Q: The target is a bacterial ferrous iron transporter FeoA-like domain-containing protein.

Target sequence: MSEPLPSSLAVAPAGLALTVEQVSAPQHSPEWAGWLADLGFLPGEAVRVLRRGAQRTGNLVVRVGQSTFALRHAEAECIAVTPRHV

Starting minibinder sequence: SYEEDAERVAEGLVEIYKREVGKDKSDEEILKEAKEATRKVFPNHPELIEEFAEFFLILFKRAKREGGMSAAKVLKILSKHYKSYVDVVFN

Backbone model:
């Protein structure tokens, strides 16, 4: 059974090709948007979860463009995504 | 443990930050130093070396752009990020 399309990177299945739609920081940590943009999470950018930690709310390793970074679950929740056909 | 090794890398990179943040070395020179420091701890992990060094360079450039960042804050950011990476990759 396929899962519903994910609304954010935090809940995306590993291996699913996605596009960054929007990055929104929480009100209490507004600096995260600039930081995530510095890492390459910009609208239109190709993104994919490579691995997930054992816990559902655990850390992830993600590919964005040509780079690979670890993200905490809360950071990944800030990254809205859409499907990508490649 | 991989977590202790990740912390050791973060500590070494903080020393690079403290030494280099007031100087005008190029991105390539900073990246090279970060790779060398990471490789000393993780010699057989080329993807990890690239990721740790690239993340450090991004943080380094952001810290310079924003007028500096305390060494303690840099350590906290690097340590958290690198431990998160090794937790996912090696567990």
């Amino acid at each position: 059974m396929s899962e519903p399309l994910p609304s954010s990177l935090a809940v995306a299945p590993a291996g699913l090709a996605l596009t960054v739609e929007q990055v929104s920081a929480p009100q209490h940590s507004p600096e995260w948007a600039g930081w995530l943009a510095d890492l390459g999470f910009l609208p239109g950018e190709a993104v994919r979860v490579l691995r997930r930690g054992a816990q559902r709310t655990g850390n992830l390793v993600v590919r964005v463009g040509q780079s690979t970074f670890a993200l905490r679950h809360a950071e990944a929740e800030c990254i809205a995504v859409t499907p990508r056909h490649v | 443990s991989y977590e202790e090794d990740a912390e050791r890398v973060a500590e070494g990179l903080v020393e690079i930050y403290k030494r280099e943040v007031g100087k005008d070395k190029s991105d390539e020179e900073i990246l090279k130093e970060a790779k060398e420091a990471t490789r000393k701890v993780f010699p057989n992990h080329p993807e990890l070396i690239e990721e740790f060094a690239e993340f450090f360079l991004i943080l380094f450039k952001r810290a310079k752009r924003e007028g500096g960042m305390s060494a303690a804050k840099v350590l906290k950011i690097l340590s958290k990020h690198y431990k998160s990476y090794v937790d996912v990759v090696f567990n």

A: Every structure and binding outcome here comes from computation, with no experimental measurement behind it.

Q: Would ordering p.Lys80Trp with p.Ser84Ile give me a better binder than the starting design?

A: Yes, a far better one is predicted, and it becomes the template, the best design so far, on which further mutations are made. Both positions lie in binder helix 4. Lys80 holds a positive charge near target Arg72, whereas tryptophan packs there without that repulsion. Ile84 gives up serine's hydrogen bond to target Asn59 but rests against Asn59, Ala70 and Arg72. Charge relief and broader packing may both help, though their shares cannot be separated.

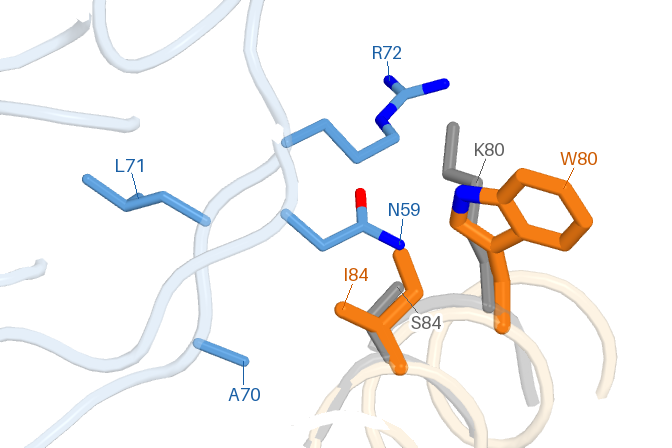
Close-up of p.Ser84Ile and p.Lys80Trp, with old side chains gray, new ones orange, and target Asn59, Ala70, Leu71 and Arg72 blue. Only one of the repeated predictions is pictured each time, with dashes for its possible hydrogen bonds; the text goes by what most predictions agree on, which may be fewer bonds.

Q: Is the mutant with p.Leu59Val and p.Val88Ile a better binder than the template?

A: No, they are predicted to be on par, so the template stays. Binder position 59, in helix 3, touches target Trp35 with either side chain. In helix 4, Ile88 keeps the backbone hydrogen bond to target Arg51 and most of valine's packing, losing Arg52. Both swaps preserve hydrophobic character, which may explain the tolerance.

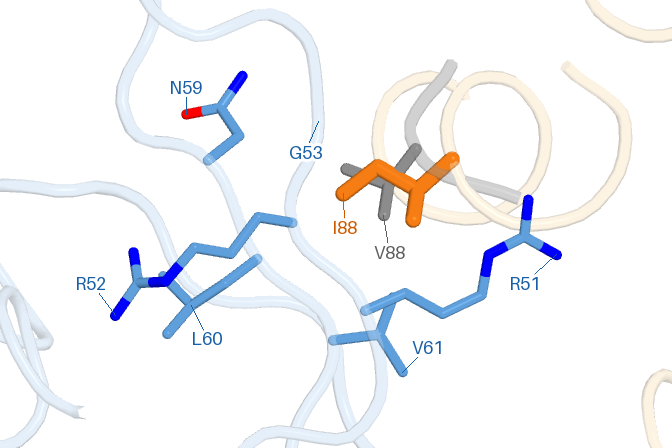
Close-up of p.Val88Ile among target Arg51, Arg52, Gly53, Asn59, Leu60 and Val61.

Q: Should I worry about p.His81Val, or welcome it?

A: Binding is predicted to worsen greatly. His81, in binder helix 4, lies against target Phe69 and Ala70, while valine finds no lasting contact. The binder shifts, its Phe55 and Ile58 leave target Trp35, and its Glu54 loses a hydrogen bond to target Ser67. The histidine probably helps seat both helices.

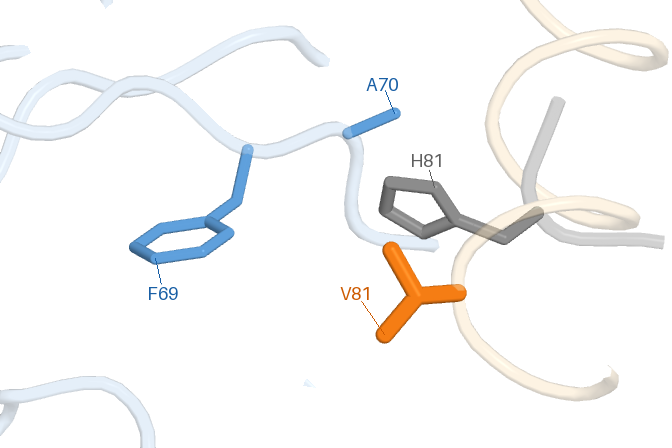
Close-up of p.His81Val beside target Phe69 and Ala70.

Q: Is complex formation favored or disfavored by p.Trp80Glu?

A: Favored, according to the prediction, and this mutant becomes the template. Where tryptophan simply leans on target Arg72, the binder's Glu80 forms a salt bridge with it. Pairing opposite charges appears to be worth more here than a large ring, even though two packing contacts elsewhere in helix 4 are lost.

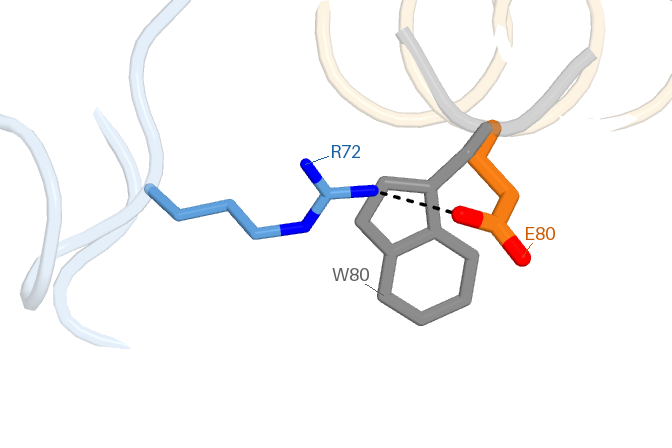
Close-up of p.Trp80Glu beside target Arg72.

Q: Suppose p.Glu51Trp and p.Tyr85Leu are introduced. What happens to binding?

A: Little change is expected, and neither is kept. In binder helix 3, Glu51 touches target Phe69 and hydrogen-bonds to the Ala70 backbone; tryptophan rests on target Thr68 instead. In helix 4, Leu85 covers target Val61 and Ala70 as tyrosine does, suggesting that this nonpolar patch does not require an aromatic partner.

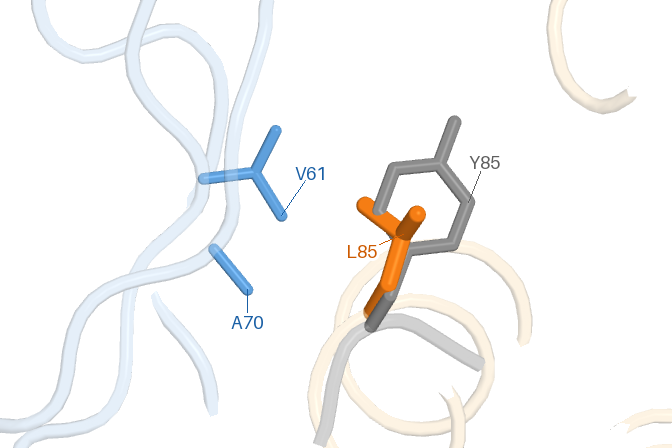
Close-up of p.Tyr85Leu with target Val61 and Ala70.

Q: Which better describes the mutant with p.Ile58Val and p.Arg62Leu: stronger than the template, or weaker?

A: Much weaker, as modelled. Both sit in binder helix 3. Ile58 fits against target Trp35, Asp38, Leu39 and Phe69, but the shorter valine only grazes Leu39. Leu62 touches target Trp35 and Asp38 without arginine's salt bridge to the latter. The cost could come from either mutation or from their combination.

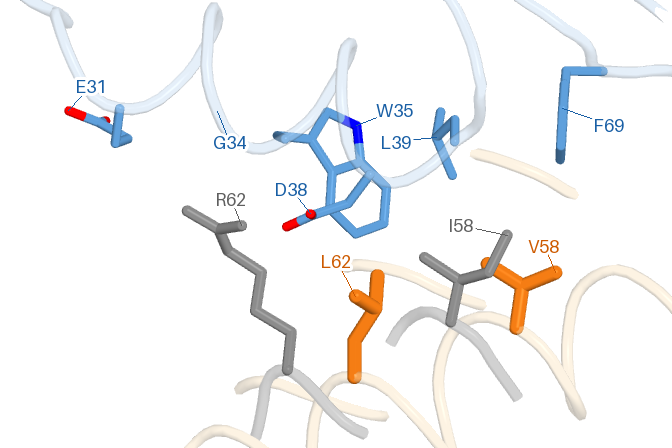
Close-up of p.Ile58Val and p.Arg62Leu with target Trp35, Asp38, Leu39 and Phe69.

Q: Would ordering p.Arg62Leu with p.Tyr85Met give me a better binder?

A: No, a far worse one is predicted. The binder's Met85 retains tyrosine's contacts with target Val61 and Ala70, while its Leu62 stays on target Trp35 and loses the Asp38 salt bridge. Two large setbacks now share Leu62, which casts suspicion on leucine there, although neither mutant isolates it.

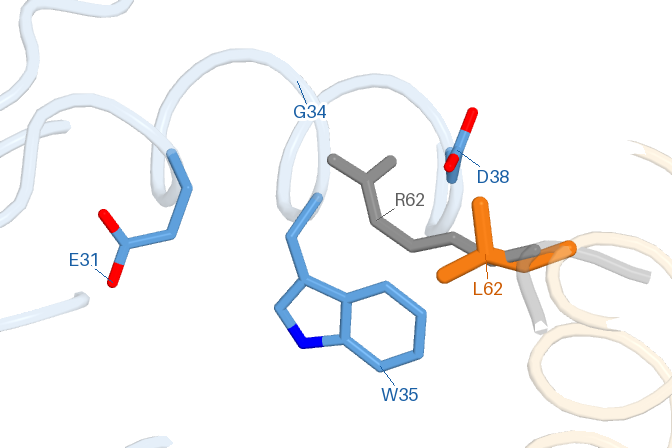
Close-up of p.Arg62Leu near target Glu31, Gly34, Trp35 and Asp38.

Q: Is the p.Tyr85Trp version a better binder than the template?

A: No, the predictions put them level, so Tyr85 stays. The larger ring covers the same target residues, Val61 and Ala70, while the binder's Glu51 moves its contacts to target Thr68. The extra bulk seems to fit without finding a new partner.

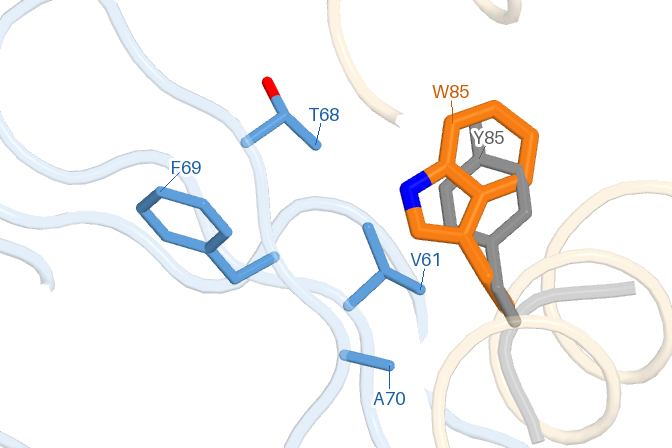
Close-up of p.Tyr85Trp with target Val61, Thr68, Phe69 and Ala70.

Q: Is p.Val89Asp grounds for hope or for concern?

A: Concern, since predicted binding worsens. Val89, near the end of binder helix 4, only brushes target Arg51 and Val61. Aspartate gains a salt bridge with Arg51, so its own contacts do not explain the decline. Possibly, stripping water from a carboxylate beside a nonpolar patch costs more than the bridge returns.

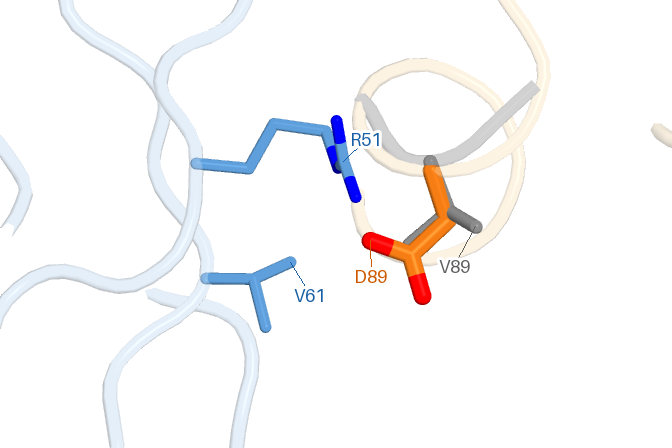
Close-up of p.Val89Asp beside target Arg51 and Val61.

Q: Do p.Ile58Val and p.Leu59Asn together favor or disfavor the complex?

A: Neither; computed binding is about the same, and the template stands. The binder's Val58 holds target Asp38 and Leu39 but lets go of Trp35 and Phe69, and its Asn59 loses leucine's contact with Trp35. Valine at 58 can evidently be tolerated, which suggests that the earlier drop involves its pairing with Leu62, or Leu62 itself.

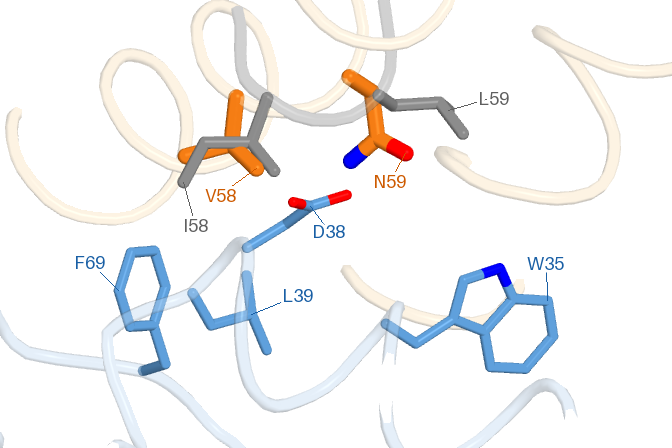
Close-up of p.Ile58Val and p.Leu59Asn with target Trp35, Asp38, Leu39 and Phe69.

Q: Suppose the binder carries p.Ile58Tyr and p.His81Tyr. What happens then?

A: Binding is expected to weaken sharply. Of isoleucine's target partners, Tyr58 keeps only Leu39. The binder's Tyr81 still meets target Ala70 and hydrogen-bonds to its backbone, but binder Glu51 and Glu54 lose their hydrogen bonds to the target. The larger rings may disturb the fit of helix 3, though neither can be blamed alone.

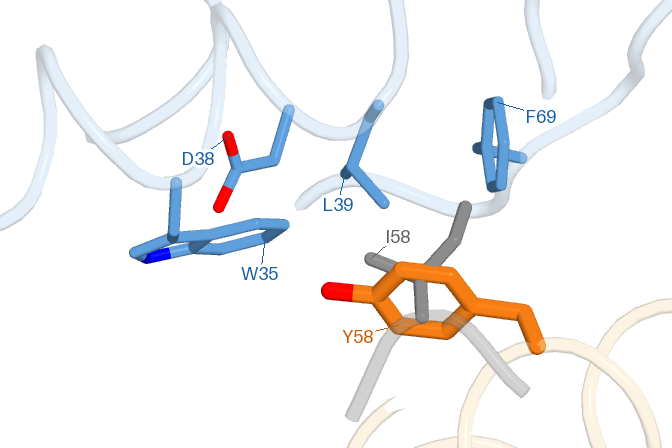
Close-up of p.Ile58Tyr among target Trp35, Asp38, Leu39 and Phe69.

Q: Is p.Leu59Val alone stronger or weaker than the template?

A: Neither; it is predicted to bind equivalently and is not carried forward. Leucine and valine both reach target Trp35, so the extra length at this binder position appears to add little.

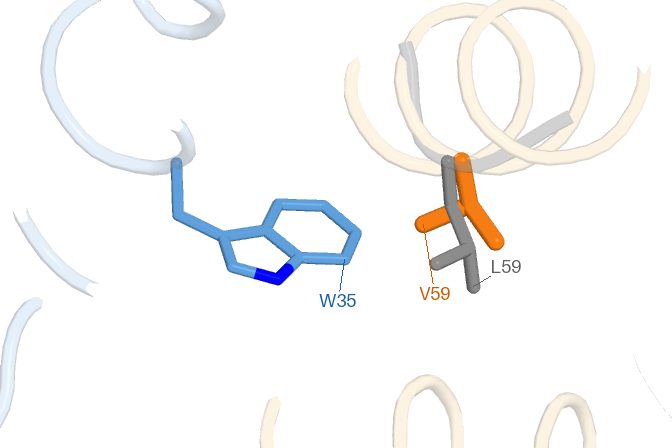
Close-up of p.Leu59Val beside target Trp35.

Q: Would ordering p.Val88Ser improve on what I have now?

A: No, it is modelled as a worse binder. The backbone hydrogen bond from binder position 88 to target Arg51 survives, but valine's packing against target Arg51, Gly53, Asn59, Leu60 and Val61 disappears. A small polar side chain probably cannot cover this surface, and the backbone bond does not seem to compensate.

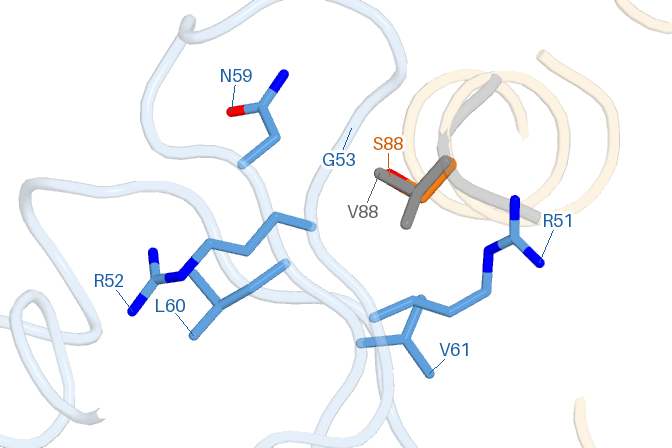
Close-up of p.Val88Ser among target Arg51, Arg52, Gly53, Asn59, Leu60 and Val61.

Q: Does the version with p.Val21Ile and p.Glu51Ser bind better than the template?

A: Yes, it is predicted to, and it becomes the new template. Binder position 21 lies in a loop with no stable target contact before or after. Ser51 hydrogen-bonds to the backbone of target Thr68, replacing glutamate's contacts with Phe69 and the Ala70 backbone, and the binder's His81 picks up exactly those contacts. The smaller residue may leave histidine room to settle, but an indirect contribution from Ile21 cannot be excluded.

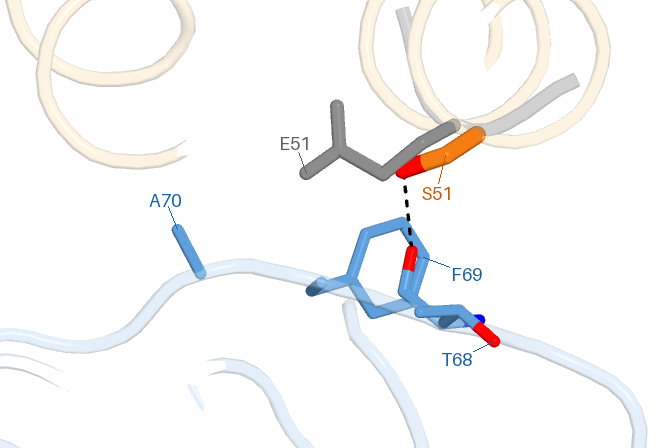
Close-up of p.Glu51Ser with target Thr68, Phe69 and Ala70.

Q: Should I welcome p.Phe55Val with p.Arg62Trp, or be wary?

A: Be wary, as binding is predicted to worsen. Phe55, in binder helix 3, spans target Trp35, Leu39 and Phe69, whereas valine reaches only Phe69. The binder's Trp62 lies against target Gly34, Trp35 and Asp38 but lacks arginine's salt bridge and its hydrogen bond to the Gly34 backbone. Thinner hydrophobic packing is a plausible cause, though the two effects are entangled.

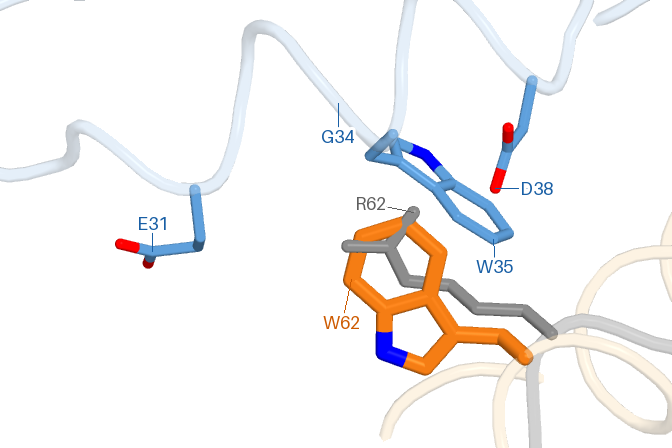
Close-up of p.Arg62Trp near target Glu31, Gly34, Trp35 and Asp38.

Q: Is complex formation favored or disfavored by p.Arg62Phe?

A: Neither, by the prediction, so Arg62 stays. Phenylalanine keeps the contact with target Trp35 while giving up the Asp38 salt bridge and the Gly34 hydrogen bond. Losing that bridge therefore seems insufficient to explain the leucine mutants. A flat ring against Trp35 may compensate in a way that leucine cannot.

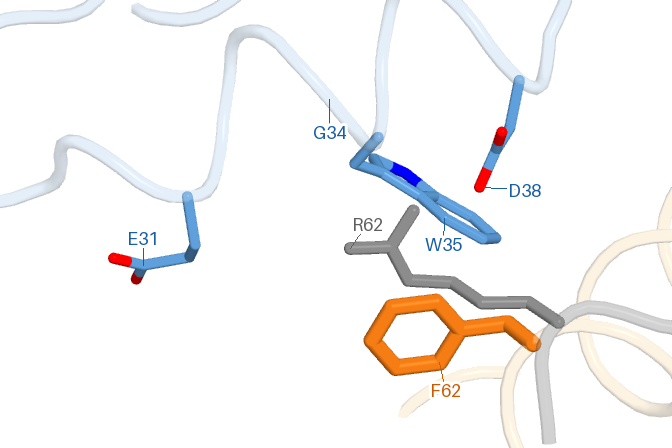
Close-up of p.Arg62Phe near target Glu31, Gly34, Trp35 and Asp38.

Q: Suppose p.Glu80Asp is introduced. How does binding respond?

A: Hardly any change is expected, and the template keeps Glu80. Aspartate is one carbon shorter but still forms the salt bridge with target Arg72, suggesting that charge matters more here than exact reach.

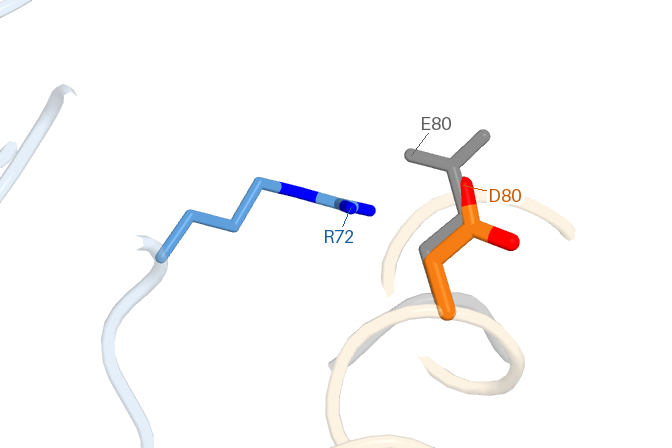
Close-up of p.Glu80Asp beside target Arg72.

Q: Which describes p.Phe55Met with p.Val88Tyr: a stronger binder or a weaker one?

A: Neither; modelled binding is equivalent, and the template is unchanged. The binder's Met55 holds target Trp35 and Phe69 but loses Leu39. Its Tyr88 keeps the backbone bond to target Arg51, trades Leu60 for Arg52, and adds a hydrogen bond to the target's Asn59 backbone. Contacts around binder His81 also rearrange, so gains and losses may cancel.

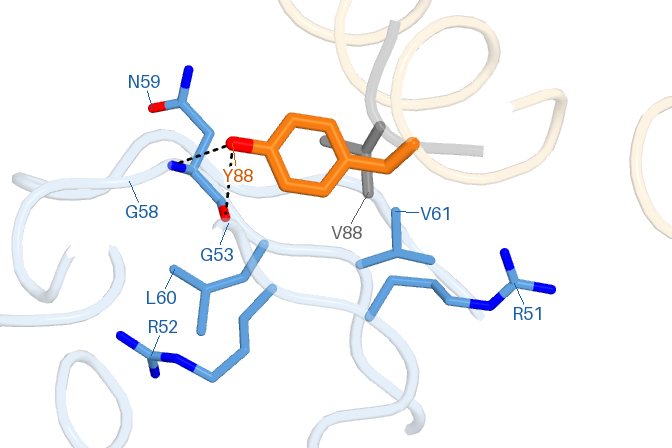
Close-up of p.Val88Tyr among target Arg51, Arg52, Gly53, Asn59, Leu60 and Val61.

Q: Would ordering p.Glu54Gln with p.Ile58Thr give me a better binder?

A: No, an equivalent one is predicted, and neither mutation is kept. In binder helix 3, Gln54 stays against target Phe69 but loses the hydrogen bond to Ser67. Thr58, branched like isoleucine, retains target Trp35, Asp38 and Leu39 while losing Phe69. A compact shape may matter more at 58 than a wholly nonpolar side chain.

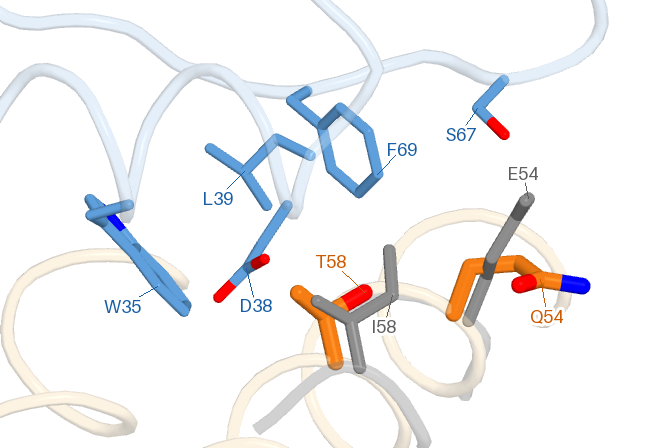
Close-up of p.Ile58Thr and p.Glu54Gln with target Trp35, Asp38, Leu39, Ser67 and Phe69.

Q: Which design is best overall?

A: The last template, which differs from the start by p.Val21Ile, p.Glu51Ser, p.Lys80Glu and p.Ser84Ile. It is predicted to bind far better than the starting design, with a confidently modelled interface.

Final sequence: SYEEDAERVAEGLVEIYKREIGKDKSDEEILKEAKEATRKVFPNHPELIESFAEFFLILFKRAKREGGMSAAKVLKILSEHYKIYVDVVFN

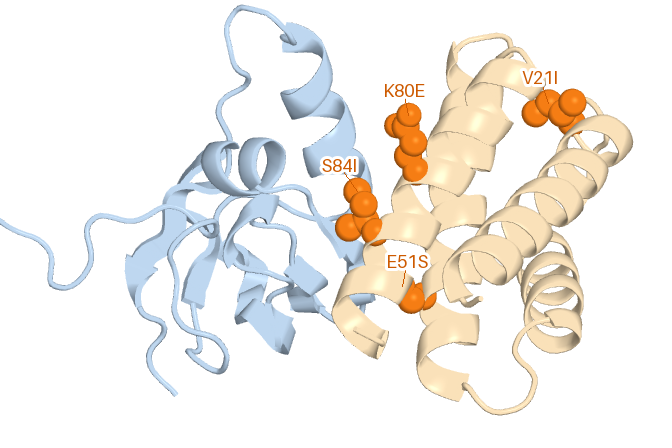
The whole final complex, with the target pale blue, the binder pale orange, and side chains that differ from the start as orange spheres.

Q: What does this target want from a binder?

A: The predictions favor two helices covering its nonpolar surfaces, with an acidic residue facing target Arg72. On binder helix 4, that means glutamate or aspartate at 80, histidine at 81 against target Phe69 and Ala70, and a hydrophobic side chain at least as large as valine at 88, by target Arg51 and Val61. Isoleucine at 84 is favored as part of a pair, while 85 accepts tyrosine, tryptophan or, in a double mutant, leucine.

On binder helix 3, they favor a sizeable hydrophobic residue at 55 and a compact, branched one at 58, facing target Trp35, Leu39 and Phe69. Arginine or phenylalanine suits 62, beside Trp35. Serine at 51 is favored together with Ile21 in the loop, and binder position 59 is permissive.

The predictions argue against valine at 81, serine at 88 and aspartate at 89, despite its salt bridge. With less certainty, because the evidence comes from paired mutations, they also discourage lysine at 80, leucine at 62, valine at 55 with tryptophan at 62, and tyrosines at both 58 and 81.